The starting design was a 71-residue minibinder that laid two helices across a loop-rich surface of its target, a luciferase domain-containing protein from Actinomycetes.

Target sequence: MTTLELPRRAGERPRTGPEVPHVQLSQNVPPEITDELKSWMSTALDGAVIKPSEISEPGSLAFFVNGAPGAVLLPPRLDAEFVHVHRDGSLHMALSAGDQASLIDAGWGERHPLYGPVVNVVMLYGPRDRDELEIAKKVVLAAHRYATTG

Starting binder: SPEEEIAWYRERLGELAVILVLAREFLAERLAAGADNAAAIARSIGWFERQARRLRRILRRLERVVREARQ

Backbone model:
């Protein structure tokens, strides 16, 4: 199992909100890229259960492990939801500590505002084009592996 | 079905209650530590509280509909 190795994200970090709901406020993601990501996630994440999310940010699409998780995952259940995609194209996910560091260090994301004992969650900034969509796919696969194996 | 919706809302409210307990404990810890993000955490708790109130109102309406239909 190898830690994510990511190229440095191009451009400035997007602005994000300091609180829940944790949203991306700048560098709008093209809707067609977000739709492509959601479509890919819906078929690529073997065994995942797909539901709308009503608690995190309304209008999000959420993905759940089917069965026993390998790690502590997203609230509220902590044992099922491992990633969701916001209307703005950004994502929240559970990742290993090493993958979180890689994500943040390369500029692709940040910790959730409540990160700590309550929430072990990071944001992946919304992909702006198809090259960044490929990066998002790699990160989502890492989240799925973490959710299923730890 | 209304019974499935009731079950959905009850489960979501239970989950929100757990989140709120944990978030309030986190806020207390951050206040004691003098953290400068305590206000943002408090506003986040407020948002969760508003969601719980919204879901509770929907649940109460559904429960009344089902109860009255059984009479």
């Amino acid at each position: 199992m190898t830690t994510l190795e990511l190229p440095r994200r191009a451009g400035e970090r997007p602005r994000t909100g300091p609180e829940v709901p944790h949203v991306q406020l700048s560098q709008n993601v093209p809707p067609e890229i977000t739709d492509e990501l959601k479509s890919w996630m819906s078929t690529a994440l073997d065994g995942a259960v797909i539901k709308p999310s009503e608690i995190s940010e309304p209008g999000s699409l959420a993905f759940f492990v089917n069965g026993a998780p390998g790690a502590v995952l997203l609230p509220p259940r902590l044992d099922a939801e491992f990633v969701h995609v916001h209307r703005d194209g950004s994502l929240h996910m559970a990742l290993s500590a090493g993958d979180q560091a890689s994500l943040i260090d390369a500029g692709w994301g940040e910790r959730h505002p409540l990160y700590g004992p309550v929430v072990n969650v990071v944001m992946l900034y919304g992909p702006r084009d198809r090259d960044e969509l490929e990066i998002a796919k790699k990160v989502v696969l890492a989240a799925h592996r973490y959710a299923t194996t730890g | 079905s209304p019974e499935e919706e009731i079950a959905w809302y009850r489960e979501r409210l239970g989950e929100l209650a757990v989140i709120l307990v944990l978030a309030r404990e986190f806020l207390a810890e951050r206040l004691a530590a003098g953290a400068d993000n305590a206000a943002a955490i408090a506003r986040s708790i407020g948002w969760f509280e508003r969601q719980a109130r919204r879901l509770r109102r929907i649940l109460r309406r559904l429960e009344r509909v089902v109860r009255e239909a059984r009479q």

The binder's first helix ran past target Ile55, Pro75 and Pro76 to a nonpolar patch formed by Leu114, Pro117 and Val118. The second covered the target loop from Pro18 to Pro21. All structures and outcomes here are computed predictions, untested by experiment.

The first trial put glycine in place of Ser1, which had no lasting target contact, and tyrosine in place of Phe48, which rested on target Val20. As modeled, the pair appeared to enhance binding, and this became the current lead. Tyr48 still met Val20 and Gly1 stayed free, so the contacts left the gain unexplained.

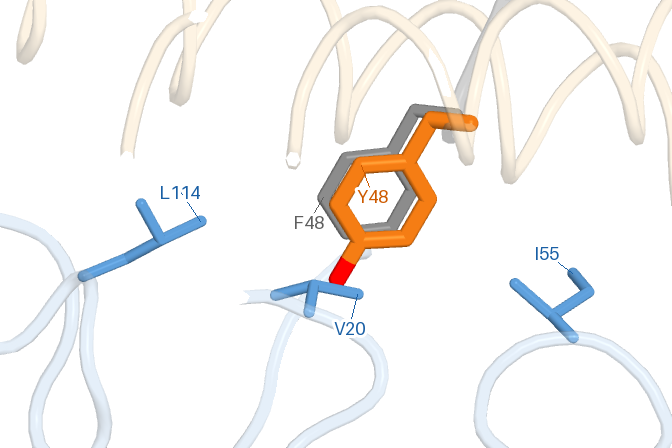
Tyrosine (orange) in place of Phe48 (gray), with target Val20, Ile55 and Leu114 (blue). Each close-up shows one of several predicted models, with close polar atoms joined by dashes; only those that persist from model to model count as bonds in the text.

Next came phenylalanine in place of both Arg12 and Ile19, lysine in place of Ala40 and aspartate in place of Trp47. The old residues touched target Ile55 (lightly), Pro76, Pro18 and a patch around Val20, respectively. This variant was predicted to lose much of its affinity. It had no reliable pose, perhaps partly because a small acid could not cover the surface beneath Trp47.

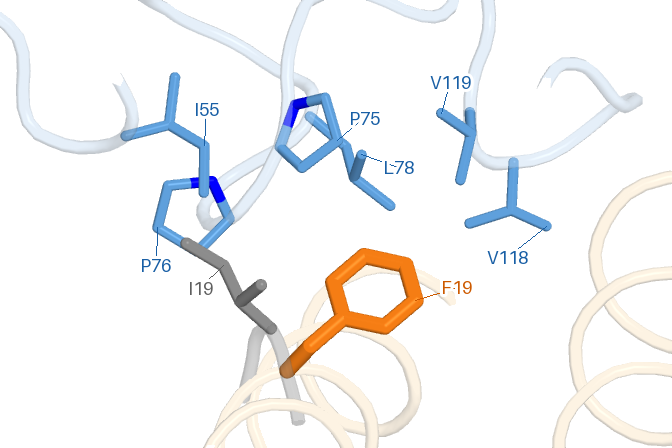
Phenylalanine in place of Ile19, with target Ile55, Pro76 and Val118.

The third trial tested serine in place of Arg43, which formed a salt bridge with target Glu19. With this edit, predicted binding went down sharply. Ser43 hydrogen-bonded to Glu19, suggesting that a short, neutral partner could not replace arginine's charge and reach.

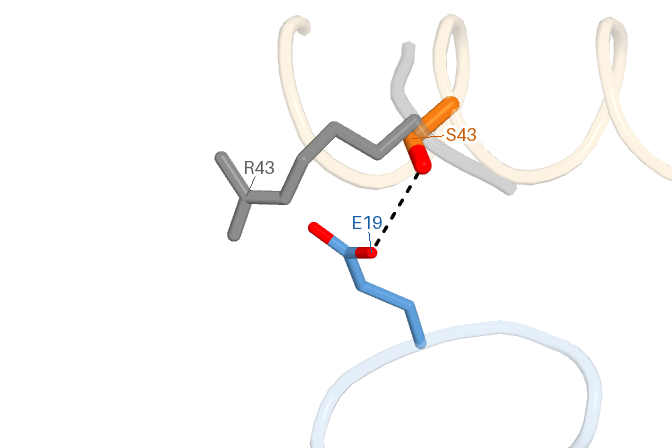
Serine in place of Arg43, with target Glu19.

Arginine in place of Glu11, which had no regular partner, was paired with asparagine in place of Glu15, which lay against target Ile55 and Pro76. The pair outperformed the current lead in the predictions and was kept. Arg11 formed a salt bridge with target Glu54, despite nearby target Lys51, and Asn15 hydrogen-bonded to target Asp79. Shedding two negative charges probably suited this acidic neighborhood.

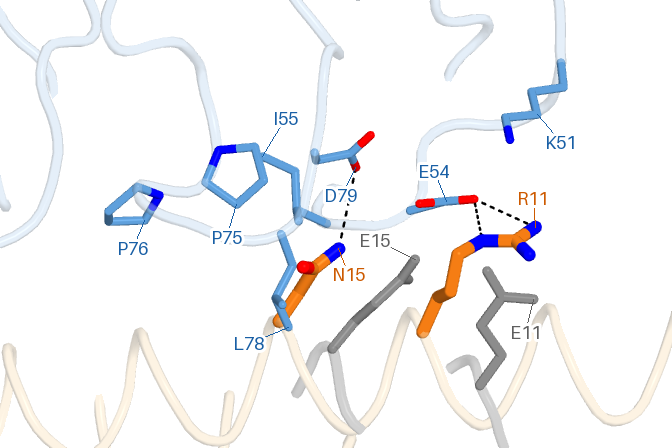
Arginine in place of Glu11 and asparagine in place of Glu15, with target Lys51, Glu54 and Asp79.

The fifth trial put aspartate in place of Arg12, methionine in place of both Ser44 and Trp47, and tryptophan in place of Tyr48. Arg12 had hydrogen-bonded to the target backbone around Glu54, while the others gathered on target Val20. The modeled set appeared to impair binding severely. No dependable pose emerged, possibly because backbone bonds from both helices were lost.

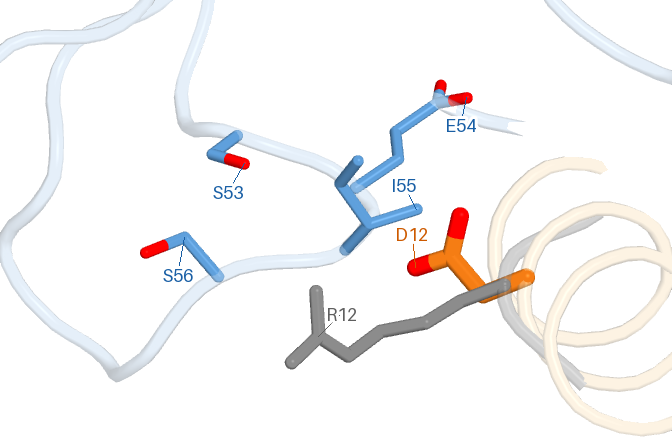
Aspartate in place of Arg12, overlaid on the earlier pose, with target Ser53 through Ser56.

Tryptophan in place of Gly14, which grazed target Leu78, came with tyrosine in place of Ser44, which hydrogen-bonded to the backbone of target Val20. The variant was expected to lose a great deal of affinity. Its placement was uncertain, and either large ring may have crowded the interface.

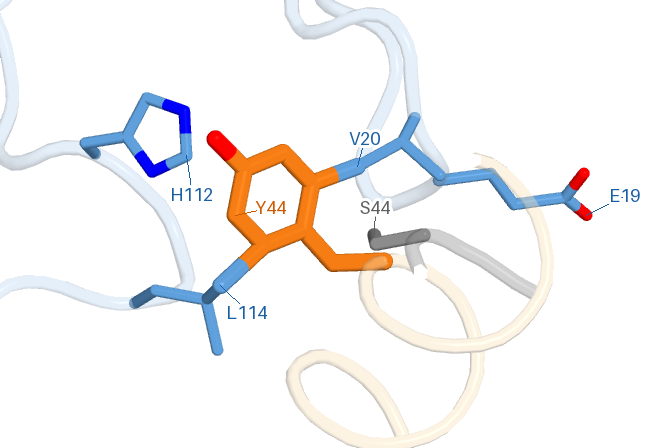
Tyrosine in place of Ser44, with target Val20, His112 and Leu114.

The seventh trial combined methionine in place of Arg11, histidine in place of Leu22, tyrosine in place of Phe26 and threonine in place of Tyr48. Arg11 had paired with target Glu54, Leu22 and Phe26 shared target Val118, and Tyr48 met target Val20. Computed binding fell steeply. No convincing pose remained, plausibly the cost of removing a salt bridge while making nonpolar contacts more polar.

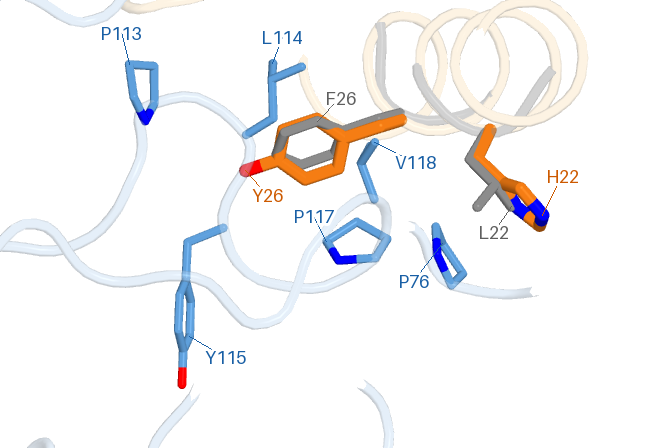
Tyrosine in place of Phe26 and histidine in place of Leu22, overlaid on the earlier pose, with target Pro76, Leu114 and Val118.

Then came methionine in place of Asn15, which touched target Ile55 and Pro75 and hydrogen-bonded to target Asp79. In predicted binding it roughly matched the current lead, which stayed unchanged. Met15 lay against all three and target Glu54, so extra packing may have offset the missing hydrogen bond.

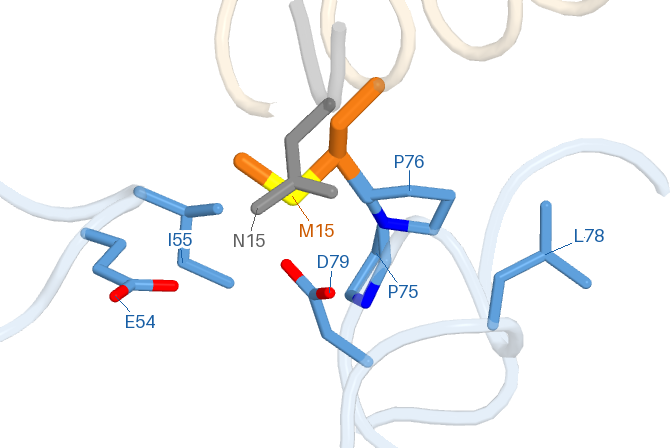
Methionine in place of Asn15, with target Glu54, Ile55, Pro75 and Asp79.

The ninth trial put histidine in place of Trp8, which skimmed target Pro52, Ser53 and Glu54. The edit appeared to enhance modeled binding and was carried forward. His8 settled against Glu54, although binder Leu22 left target Pro76. The smaller, more polar ring may have fitted this edge more easily.

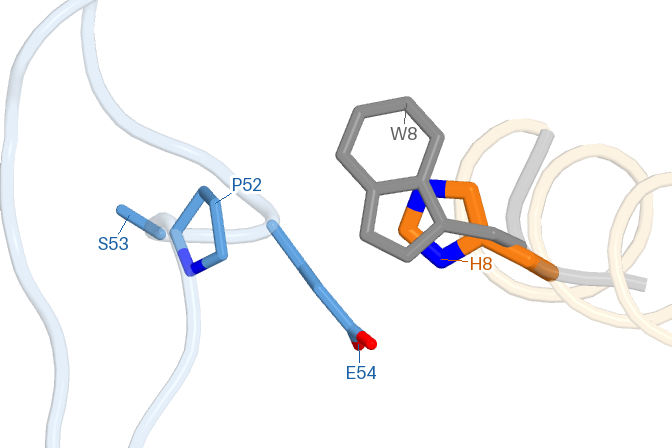
Histidine in place of Trp8, with target Pro52, Ser53 and Glu54.

The next set was isoleucine in place of Arg12, asparagine in place of Val18, threonine in place of Ala40 and tryptophan in place of Tyr48. On the target, Arg12 had bonded to the Glu54 backbone, Val18 brushed Pro76 and Leu78, Ala40 met Pro18 and Tyr48 met Val20. The variant was predicted to lose affinity heavily. It could not be placed reliably, and isoleucine's inability to replace arginine's hydrogen bond was one possible cause.

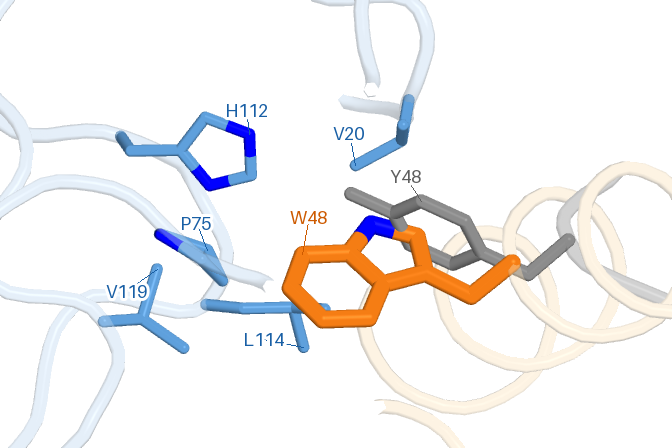
Tryptophan in place of Tyr48, with target Val20, His112 and Leu114.

The eleventh trial put glutamate in place of Asn15, the partner of target Asp79, and histidine in place of Phe26, which covered target Leu114, Pro117 and Val118. With these edits, expected binding went far down. The pose shifted, with Glu15 near target Glu54, while His26 bonded to the backbone of target Tyr115 but kept only Leu114 of the old patch. Charge repulsion and reduced nonpolar cover may both have contributed.

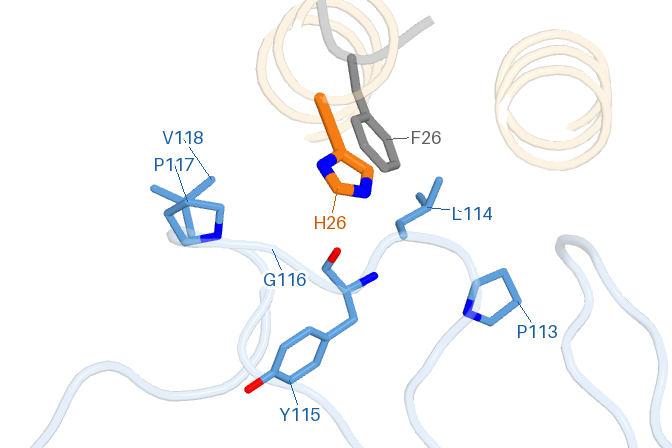
Histidine in place of Phe26, with target Leu114, Tyr115, Pro117 and Val118.

Another trial combined asparagine in place of Arg11, tyrosine in place of Arg12, methionine in place of Arg43 and aspartate in place of Trp47. The first two arginines had held target Glu54, the third held target Glu19, and Trp47 covered target Val20, Pro21 and Glu57. The set fell far short of the current lead in the predictions. The binder sat differently, with Tyr12 on Val20 and Pro21 and both Met43 and Asp47 disengaged, suggesting that the second helix had lost its anchors.

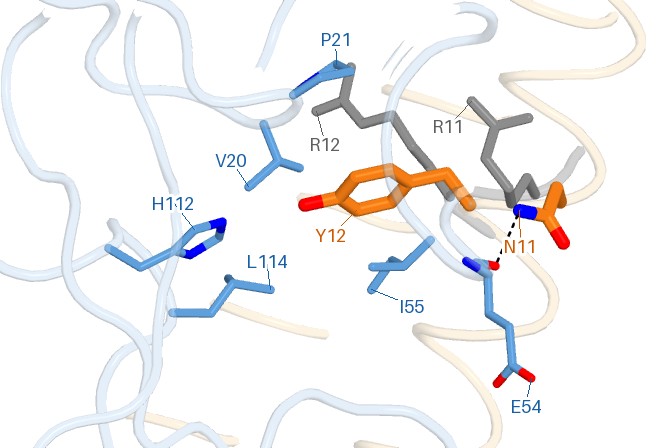
Tyrosine in place of Arg12 and asparagine in place of Arg11, the old binder overlaid on the new pose, with target Val20, Pro21 and Glu54.

The thirteenth trial put tyrosine in place of Ile41, which touched target Leu114, and glutamine in place of Arg43, the partner of target Glu19. As modeled, the pair appeared to impair binding greatly. Both positions kept their neighbors, but the salt bridge vanished. As with serine, the missing charge was a likely factor, though tyrosine's bulk could also have mattered.

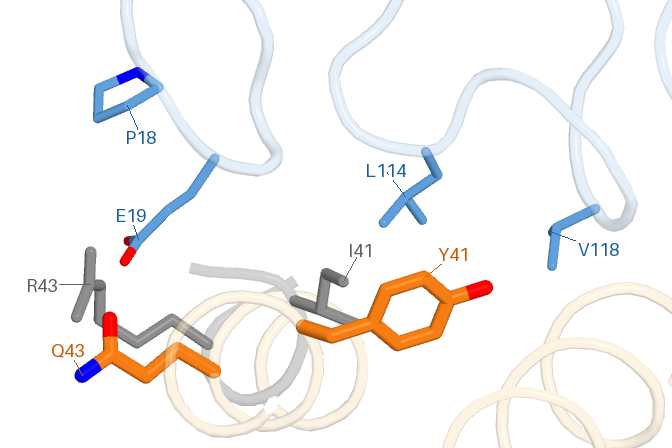
Glutamine in place of Arg43 and tyrosine in place of Ile41, with target Glu19 and Leu114.

Isoleucine in place of Leu16, then without a stable contact, was tried with alanine in place of Tyr48, which leaned on target Val20. The variant was predicted to suffer a large loss of affinity. Its pose was unresolved, and removing the ring may have left a gap over Val20.

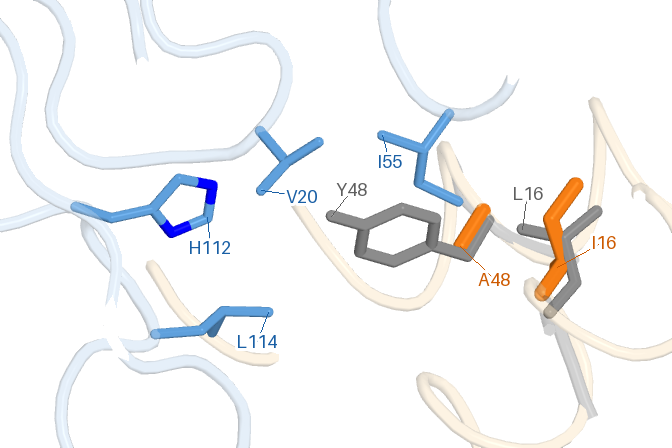
Alanine in place of Tyr48 and isoleucine in place of Leu16, overlaid on the earlier pose, with target Val20 and Ile55.

The fifteenth trial tested phenylalanine in place of Ile41, the neighbor of target Leu114. With this edit alone, computed binding dropped sharply. Phe41 still reached Leu114, but binder Phe26 no longer did, and His8 left target Glu54. An aromatic ring here probably disturbed the surrounding fit.

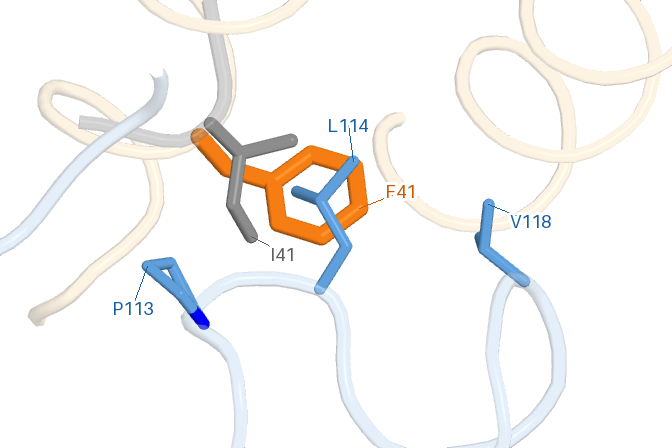
Phenylalanine in place of Ile41, with target Pro113, Leu114 and Val118.

Next were glutamate in place of both Ala7 and Val18, tryptophan in place of Phe26 and aspartate in place of Leu55. Binder Ala7 and Leu55 had no persistent target contacts, Val18 grazed target Pro76 and Leu78, and Phe26 covered the target's Leu114 patch. The set outperformed the current lead in predicted binding and replaced it. Trp26 spanned the same patch, Glu18 brushed target Pro76 and Arg77, and Glu7 and Asp55 stayed free. A broader ring or an acid near Arg77 may have helped, but no edit was tested alone.

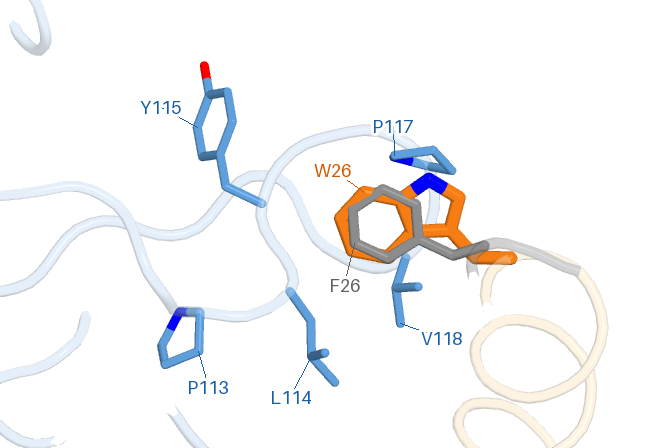
Tryptophan in place of Phe26, with target Leu114, Pro117 and Val118.

The seventeenth trial put glutamate in place of Arg11, salt-bridged to target Glu54, and glutamine in place of Trp26, which lay across target Leu114, Pro117 and Val118. The variant was predicted to lose affinity. Glu11 faced a like charge in Glu54, and Gln26 held only Leu114, adding a hydrogen bond to its backbone. That bond apparently could not repay the lost attraction and packing.

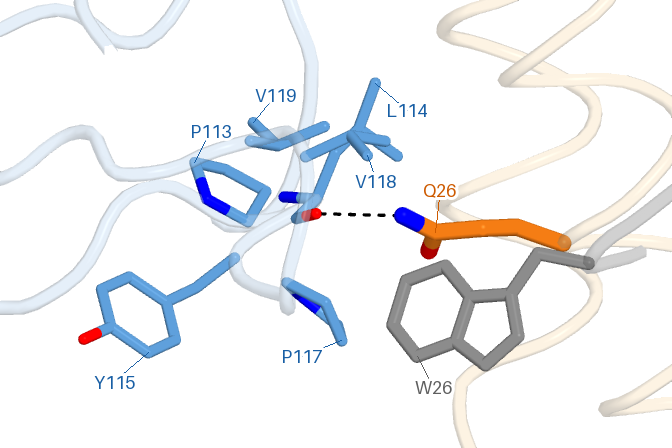
Glutamine in place of Trp26, with target Leu114, Pro117 and Val118.

The best design overall came from the sixteenth trial and was predicted to bind far better than the start, with a confidently modeled interface. It carried Gly1, Glu7, His8, Arg11, Asn15, Glu18, Trp26, Tyr48 and Asp55.

Final binder: GPEEEIEHYRRRLGNLAEILVLAREWLAERLAAGADNAAAIARSIGWYERQARRDRRILRRLERVVREARQ

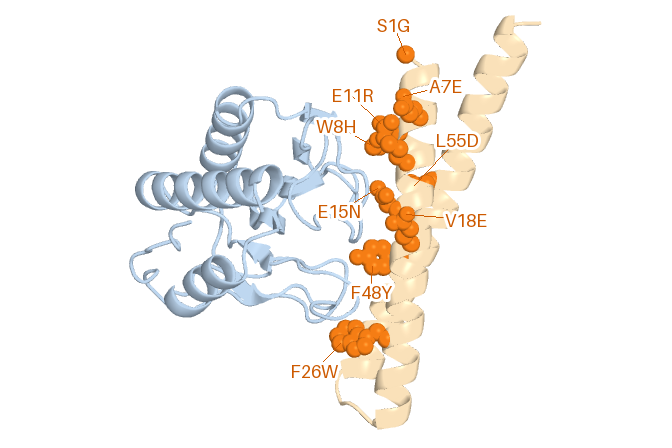
The final complex, with the target pale blue, the binder pale orange and side chains that differ from the start as orange spheres.

For this target, the predictions favored a nonpolar center flanked by matched polar contacts. On the first helix, that meant aliphatic residues at 16, 19 and 22 over target Ile55, Pro76 and Val118, and a large hydrophobic ring at 26 across target Leu114, Pro117 and Val118. Around target Glu54 and Asp79, they favored histidine at 8, arginines at 11 and 12, and a neutral asparagine or methionine at 15. On the second helix, they favored isoleucine at 41 against target Leu114, arginine at 43 for target Glu19, a small hydrogen-bonding serine at 44, and aromatic rings at 47 and 48 over target Val20.

The clearest things to avoid, each supported by a single edit, were giving up the salt bridge at 43 and putting an aromatic ring at 41. Combined edits argued more tentatively against acids at 11, 12, 15 or 47, bulk at 44, histidine or glutamine at 26, and small side chains or tryptophan at 48.